# Designing a minibinder against Ribonuclease VapC

The surface this 84-residue minibinder covers on Ribonuclease VapC, from Pseudomonadota, brings together helices, strands and loops, with hydrophobic side chains lying among charged ones.

Target sequence: MILYGDTSALLKLYIDEPDSAFVEEAMGEASAVATHVIAYPELRAALARAARMGRVGPEHLRELVATVDQDWQRLHTIQPDPTLIHRAGHLAGTLSLRGYDSVHLAAAEAVSAQIAPAPFRFAVFDQGLRAAARELELAILGEH

Starting binder: GIAAEILAKIGAPAAAVIALVKENYGTEEGIRRVIEVIKELENDEDLGLSDNEKTRLALLRAIIQIYFGMEDEEDRPFPDLRER

In silico complex, binder last:
């Protein structure tokens, strides 16, 4: 199984949330895990926000950042390119997505196409983005 | 050789790589050798591959291992997540 995870899915590895155990299991069993390079600043912003809200202390934040940086080296990261960004813009317009969600959807679509016929799952939990993935017929982690 | 063909296919669709492996290295021994060459390339510091290029090689190896039924738990990128 090859997974693409958006930022919200990856965040579950670092912040205990609903479905964290499910994502951890799926990631541990995956033969490869992909994301887009924009997930890195998004993850860092989410961890910083958690710290500002008092959900993690300063030492724990440093430990989480170190873990993110270590894990990042093991991810296949999709780079921005003009074709992918133009596709993302089209998806944003036609499926009513936020800019970052459209980039993740375009990247997941690209990974799925690149690796076919190998099994693919999109790890994503935002309901709007999941609906958009279904419109593209992308297989979603946890769905048949 | 194998190494040069693999490096030329880093960004190629999986179907093209699978076809190349089937046509030129289609025995069980040949496929295992392709997998081992990719692992050697992933770990070769003298090639000057970027981190992204190395993860593309790992992705290509995973695709080959899945398609030909040669997956190995030791090759998983996150084998110890449950121990965190």
């Amino acid at each position: 199984m090859i997974l693409y995870g958006d930022t919200s899915a990856l965040l579950k590895l670092y912040i205990d949330e609903p479905d964290s155990a499910f994502v951890e299991e799926a990631m541990g069993e995956a033969s490869a895990v992909a994301t887009h390079v924009i997930a890195y600043p998004e993850l860092r912003a989410a961890l910083a926000r958690a710290a500002r809200m008092g959900r993690v202390g300063p030492e724990h934040l440093r430990e989480l950042v170190a873990t993110v940086d270590q894990d990042w080296q093991r991810l296949h990261t999709i780079q921005p390119d003009p074709t992918l960004i133009h596709r993302a813009g089209h998806l944003a317009g036609t499926l009513s997505l936020r800019g970052y969600d459209s980039v993740h959807l375009a990247a997941a679509e690209a990974v799925s196409a690149q690796i076919a016929p190998a099994p693919f799952r999109f790890a994503v939990f935002d309901q709007g983005l999941r609906a958009a993935a279904r419109e593209l017929e992308l297989a979603i982690l946890g769905e048949h | 050789g194998i190494a040069a063909e693999i490096l030329a296919k880093i960004g190629a669709p999986a179907a093209a790589v699978i076809a190349l492996v089937k046509e030129n290295y289609g025995t069980e021994e040949g496929i295992r050798r392709v997998i081992e060459v990719i692992k050697e390339l992933e770990n070769d510091e003298d090639l000057g591959l970027s981190d992204n290029e190395k993860t593309r090689l790992a992705l290509l190896r995973a695709i080959i291992q899945i398609y030909f039924g040669m997956e190995d738990e030791e090759d998983r990128p996150f084998p110890d997540l449950r121990e965190r």

Every structure and effect described here comes from computed models and their comparison, and none is measured. Each step alters the current lead, initially the starting binder, and is judged against it. Substitutions always refer to the binder.

## Step 1

Q: What does P79→H do in helix 5?

A: The modelled interaction gets stronger, and this design becomes the current lead. Histidine, like proline, only grazes target G28. Elsewhere, binder D80 gains a salt bridge with target R74, and binder I66 reaches target M1. Removing the rigid proline may let neighbouring residues settle differently.

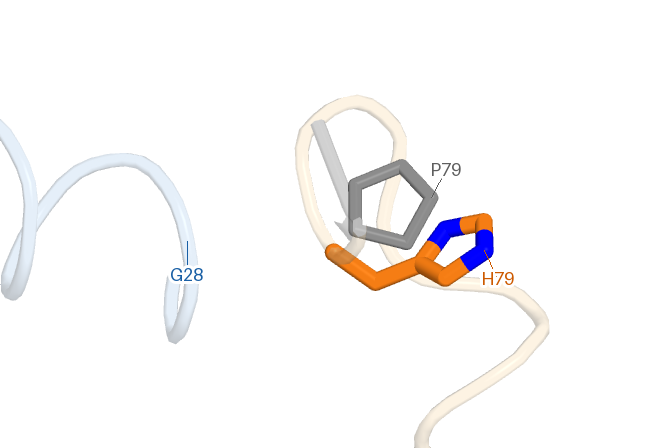
P79→H beside target G28, with the old side chain gray, the new one orange and target residues blue. Dashes in these pictures mark polar contacts in a single prediction; some don't hold up in repeat predictions, and the text doesn't count them.

## Step 2

Q: How does Y67→F, in helix 4, compare?

A: The modelled interaction is essentially unchanged, so the current lead stays. Either ring rests against target P117, suggesting that the hydroxyl adds little. Binder I66 loses target M1 at no evident cost.

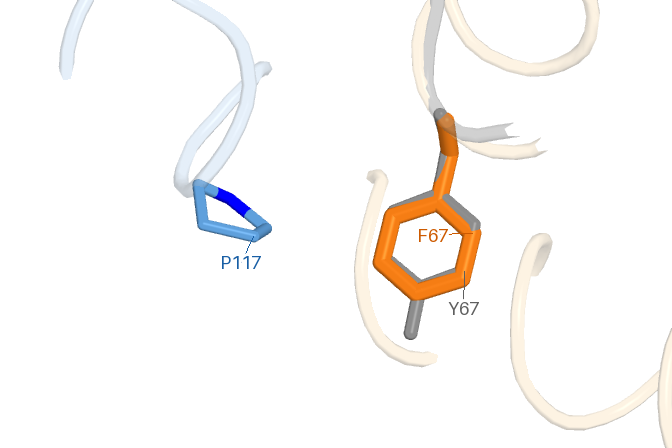
Y67→F with target P117.

## Step 3

Q: What follows from I63→L, also in helix 4?

A: It weakens the modelled interaction and is dropped. Isoleucine sits against target I115, whereas leucine only skims I2, I115 and A118. Binder R56 also leaves target H76. The side chains are equal in size, so shape probably matters here.

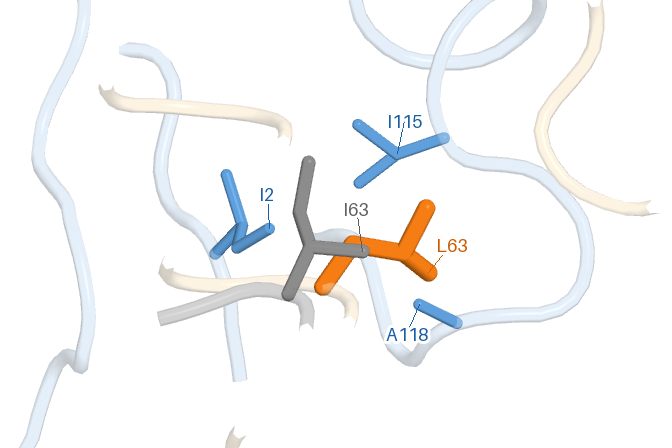
I63→L among target I2, I115 and A118.

## Step 4

Q: What happens with A14→R/E71→P, in helix 2 and a loop?

A: The modelled interaction gets much weaker, and the pair is discarded. In the current lead, binder A14 makes a backbone-to-backbone hydrogen bond with target Q114 and touches I115, while binder E71 hydrogen-bonds to target S31. The variant cannot be placed reliably on the target, so its contacts are unknown and neither substitution can be singled out.

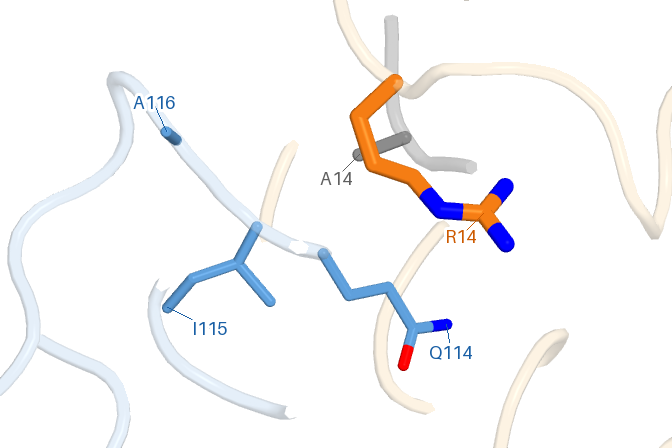
A14→R with target Q114, I115 and A116.

## Step 5

Q: How does A14→L/L59→M fare, in helices 2 and 4?

A: A weaker modelled interaction leaves the current lead in place. Binder L14 leans on target Q114 but lacks alanine's backbone bond and I115 contact. Binder M59 keeps target H76 while trading I2 for A32, and binder Y67 loses target P117. Either substitution could be responsible.

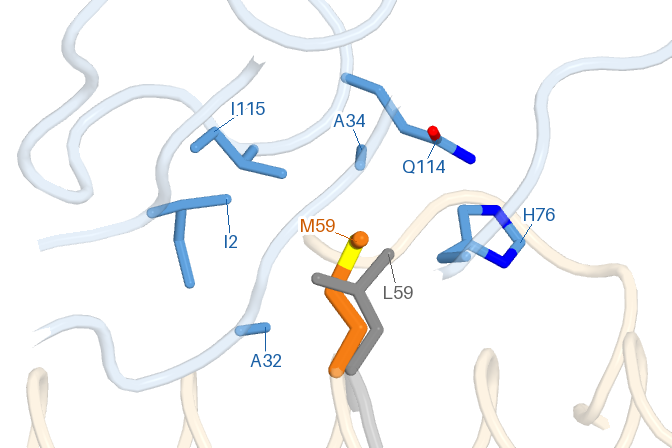
L59→M with target I2, A32, A34, H76, Q114 and I115.

## Step 6

Q: What is the effect of P77→R, in the loop before helix 5?

A: The modelled interaction weakens, so proline stays. Proline nestles against target S31 and A32, and its backbone hydrogen-bonds to R74. Arginine touches A32 and R74 and bonds to the backbones of S31 and R74, but binder T55 loses target H76 and binder I66 loses target P119. Proline's stiffness may be worth more than the new bonds.

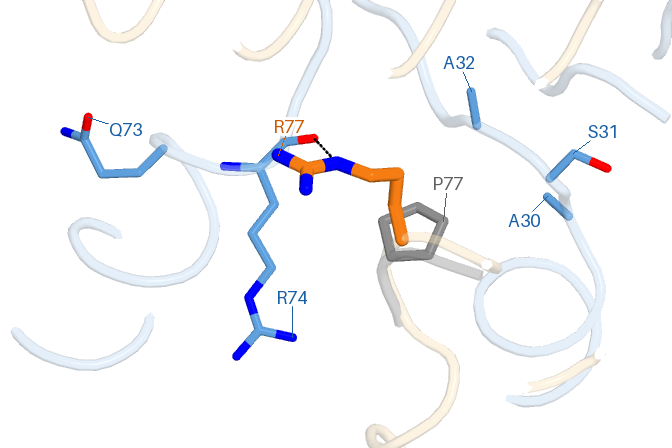
P77→R near target S31, A32 and R74.

## Step 7

Q: What does A14→H do on its own?

A: Here the modelled interaction gets weaker, and alanine is retained. Histidine touches target Q114 and bonds to its backbone, but the backbone-to-backbone bond and I115 contact disappear. Binder I66 also loses target M1 and P119, and binder Y67 loses target P117. A small residue probably allows a closer approach, consistent with the leucine and arginine variants.

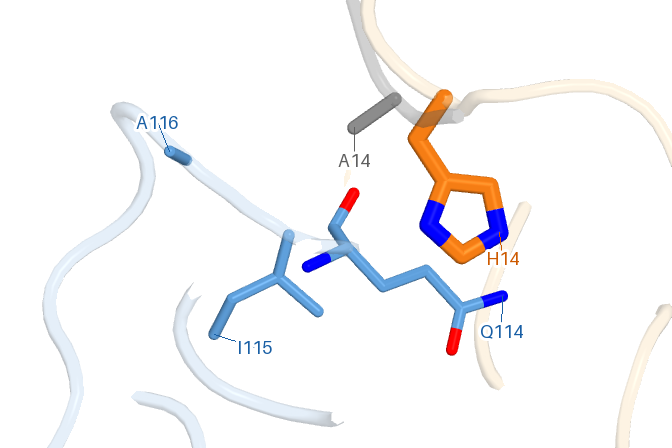
A14→H beside target Q114, I115 and A116.

## Step 8

Q: Where does F78→W/R84→E, in the loop and at the C-terminus, take the design?

A: The modelled interaction becomes far weaker, and neither substitution is kept. Tryptophan meets the same target residues as phenylalanine: M27, V33, D71, R74 and L75. Binder E84 has no stable contact, whereas arginine forms a salt bridge with target D71 despite lying near the positive R74. Charge reversal is a plausible cause, though the larger ring may contribute.

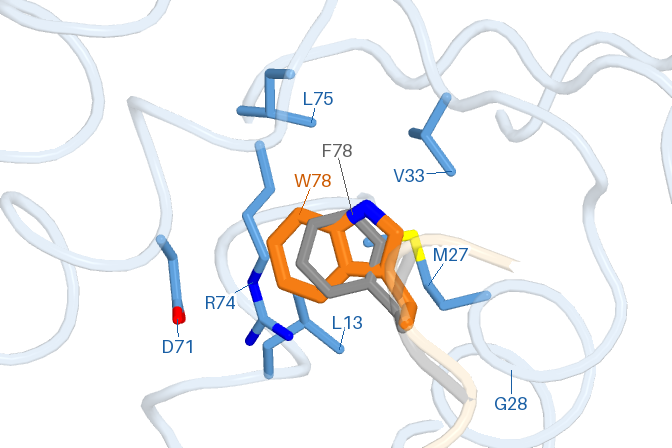
F78→W among target M27, V33, D71, R74 and L75.

## Step 9

Q: How does the design respond to R76→N in the loop?

A: With a much weaker modelled interaction, so arginine stays. It lies against target E29, whereas the shorter asparagine bonds to the backbones of M27 and A30. The binder shifts, with its T55 and R56 leaving target H76. A long, positive side chain seems better suited to this acidic spot.

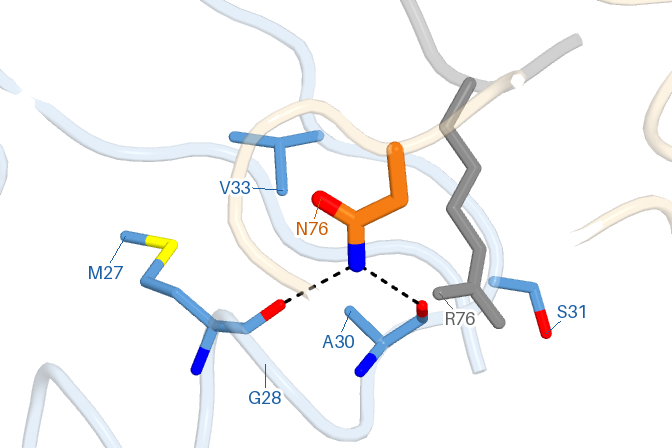
R76→N near target M27 and A30, with the old binder laid onto the new pose.

## Step 10

Q: What comes of P77→N/R82→L, in the loop and helix 5?

A: The pair greatly weakens the modelled interaction and is set aside. Binder N77 hydrogen-bonds with target R74 but gives up proline's packing on S31 and A32. Binder L82 cannot replace arginine's salt bridge to target E25 and only brushes E24 and E25. Both losses could matter.

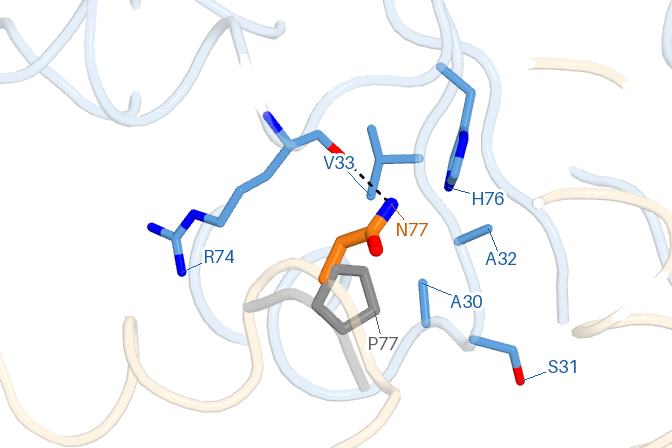
P77→N with target S31, A32 and R74.

## Step 11

Q: What about A62→M in helix 4?

A: The modelled interaction is much weaker, so alanine remains. Both side chains touch target S31, but with methionine, binder T55, R56 and I66 lose target L75, H76 and M1, respectively. Binder D51 and N52 gain contacts with target Q79. The extra bulk may be nudging the helix out of place.

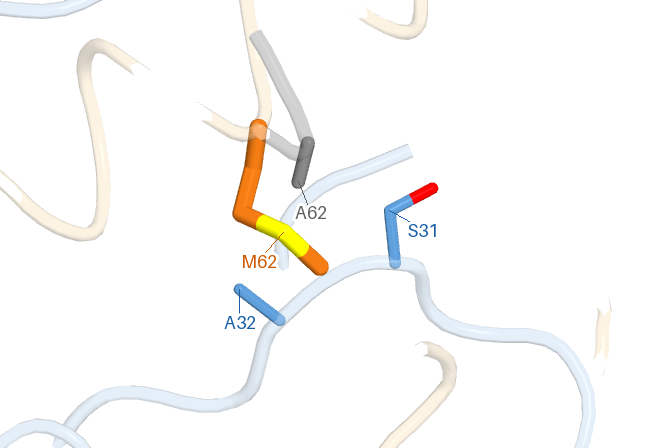
A62→M beside target S31 and A32.

## Step 12

Q: What does D80→R do in helix 5?

A: The modelled interaction weakens sharply, and aspartate is kept. Its salt bridge to target R74 gives way to one between the new arginine and target D71. Binder F78 gains target L13 but loses R74, and binder Y67 loses target P117. The two bridges appear not to be interchangeable, perhaps because binder R84 already pairs with target D71.

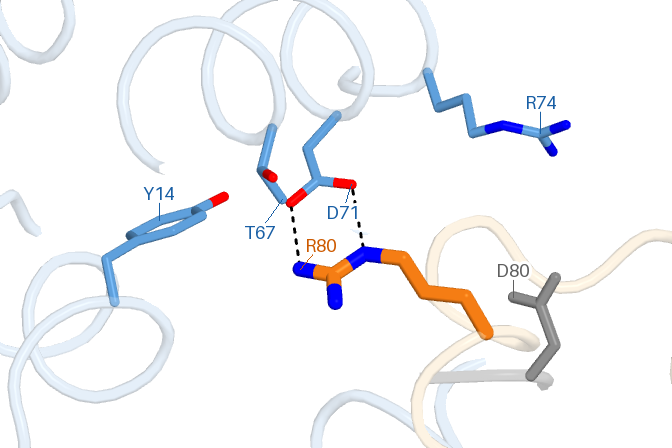
D80→R near target D71 and R74.

## Step 13

Q: How does K54→R, in helix 4, fare?

A: A stronger modelled interaction makes this the current lead. Lysine has no lasting target contact, but arginine hydrogen-bonds to the backbone of target Q73. Binder N52 gains a bond to the backbone of target T77, and binder R56 meets target Q114. With charge unchanged, arginine's reach and extra hydrogen-bond donors may explain the gain.

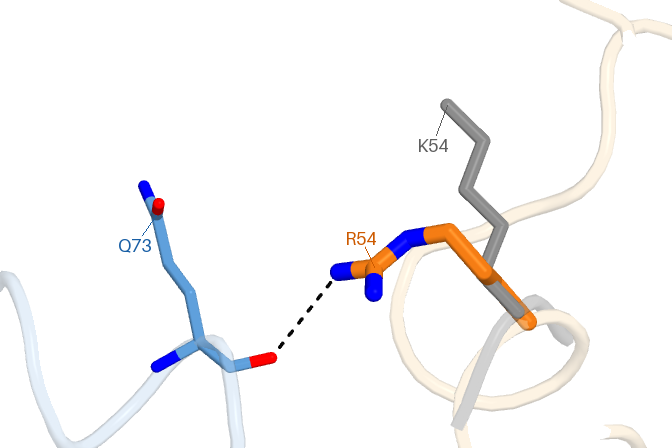
K54→R with target Q73.

## Step 14

Q: What follows from Q65→R/E71→D, in helix 4 and the loop?

A: The modelled interaction gets far weaker, and the current lead stands. Neither residue at binder position 65 holds a target contact, and aspartate keeps glutamate's hydrogen bond to target S31. Farther away, binder N52 and R54 lose their bonds to target T77 and Q73. The local contacts do not explain so large a drop.

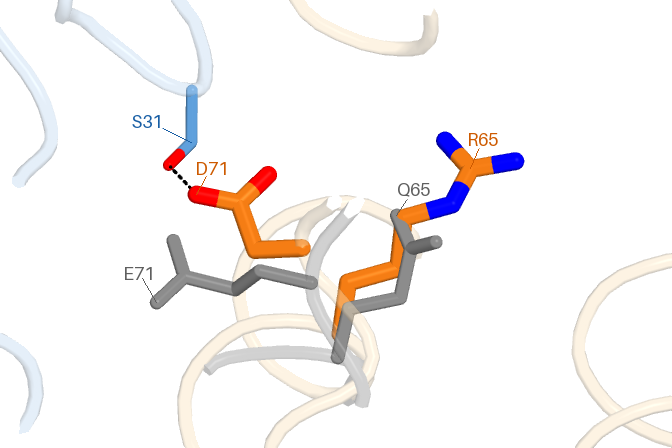
Q65→R/E71→D with target S31.

## Step 15

Q: What happens with P77→W in the loop?

A: This gives a weaker modelled interaction and is not adopted. Tryptophan keeps proline's contacts, spreads over target V33, R74, L75 and H76, and adds hydrogen bonds to S31, while binder R56 loses target Q114. As with the arginine and asparagine variants, proline's hold on the loop's shape may be missed.

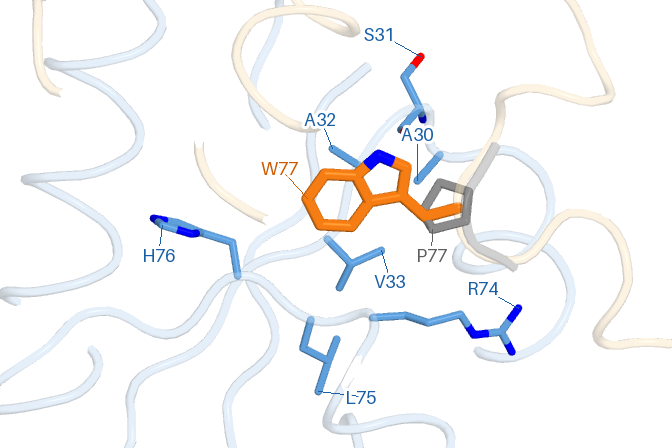
P77→W among target S31, A32, V33, R74, L75 and H76.

## Step 16

Q: What is the effect of I18→F/I63→A, in helices 2 and 4?

A: The modelled interaction strengthens, and both substitutions enter the current lead. Binder F18 rests on target P117, which isoleucine only grazes, and aromatic rings often pack well against proline. Binder A63 keeps target I115 but releases A118. Binder D51 and N52 engage target Q79, while the bonds from binder N52 to target T77 and binder R54 to target Q73 disappear. Neither substitution is tested alone, so the credit belongs to the pair.

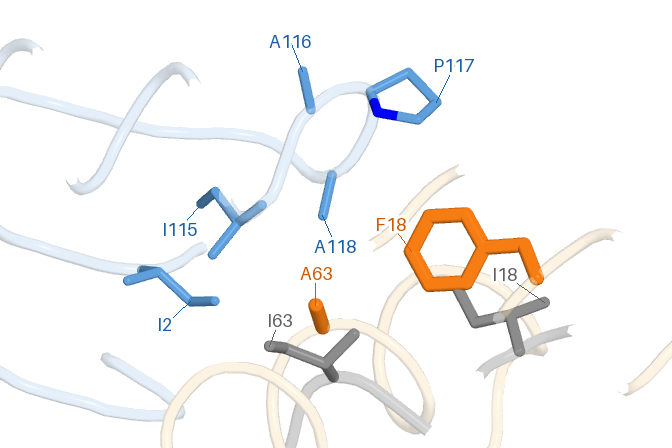
I18→F/I63→A with target I2, I115, P117 and A118.

## What the target wants

The best design carries I18→F/K54→R/I63→A/P79→H. Its modelled interaction is much stronger than that of the starting binder, and its interface is predicted with confidence.

Final binder: GIAAEILAKIGAPAAAVFALVKENYGTEEGIRRVIEVIKELENDEDLGLSDNERTRLALLRAAIQIYFGMEDEEDRPFHDLRER

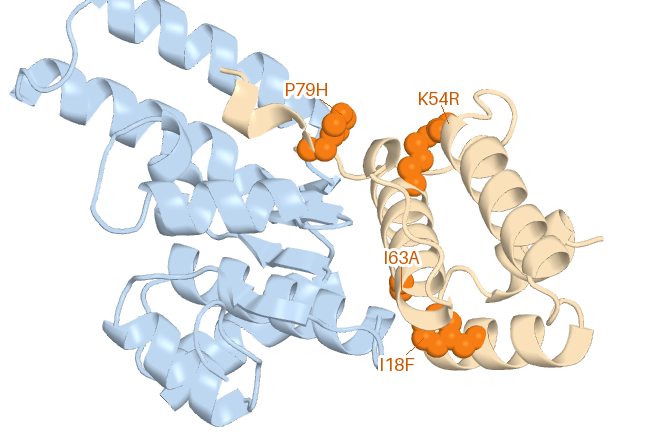
The final complex, with the target pale blue, the binder pale orange and side chains that differ from the start as orange spheres.

Along the helices, the predictions favor alanine at binder position 14, against target Q114 and I115, and at 62, against target S31. Target P117 suits aromatic rings: tyrosine or phenylalanine at binder 67, and phenylalanine at 18 when paired with alanine at 63. Binder I66 covers target M1, I2, S31 and P119. Arginine is preferred to lysine at binder 54, although its bond to target Q73 does not persist.

In the loop and helix 5, they favor proline at binder 77 and histidine over proline at 79. Binder F78 sits against target M27, V33 and L75, and binder E71 bonds to target S31, though neither is varied alone. The best design matches charges, pairing binder R76 with target E29, binder D80 with target R74, and binder R84 with target D71.

The predictions argue against bulk at binder 14 or 62, leucine at 63, a short neutral residue at 76, a positive charge at 80, and trading proline 77 for a side chain that merely touches more of the target.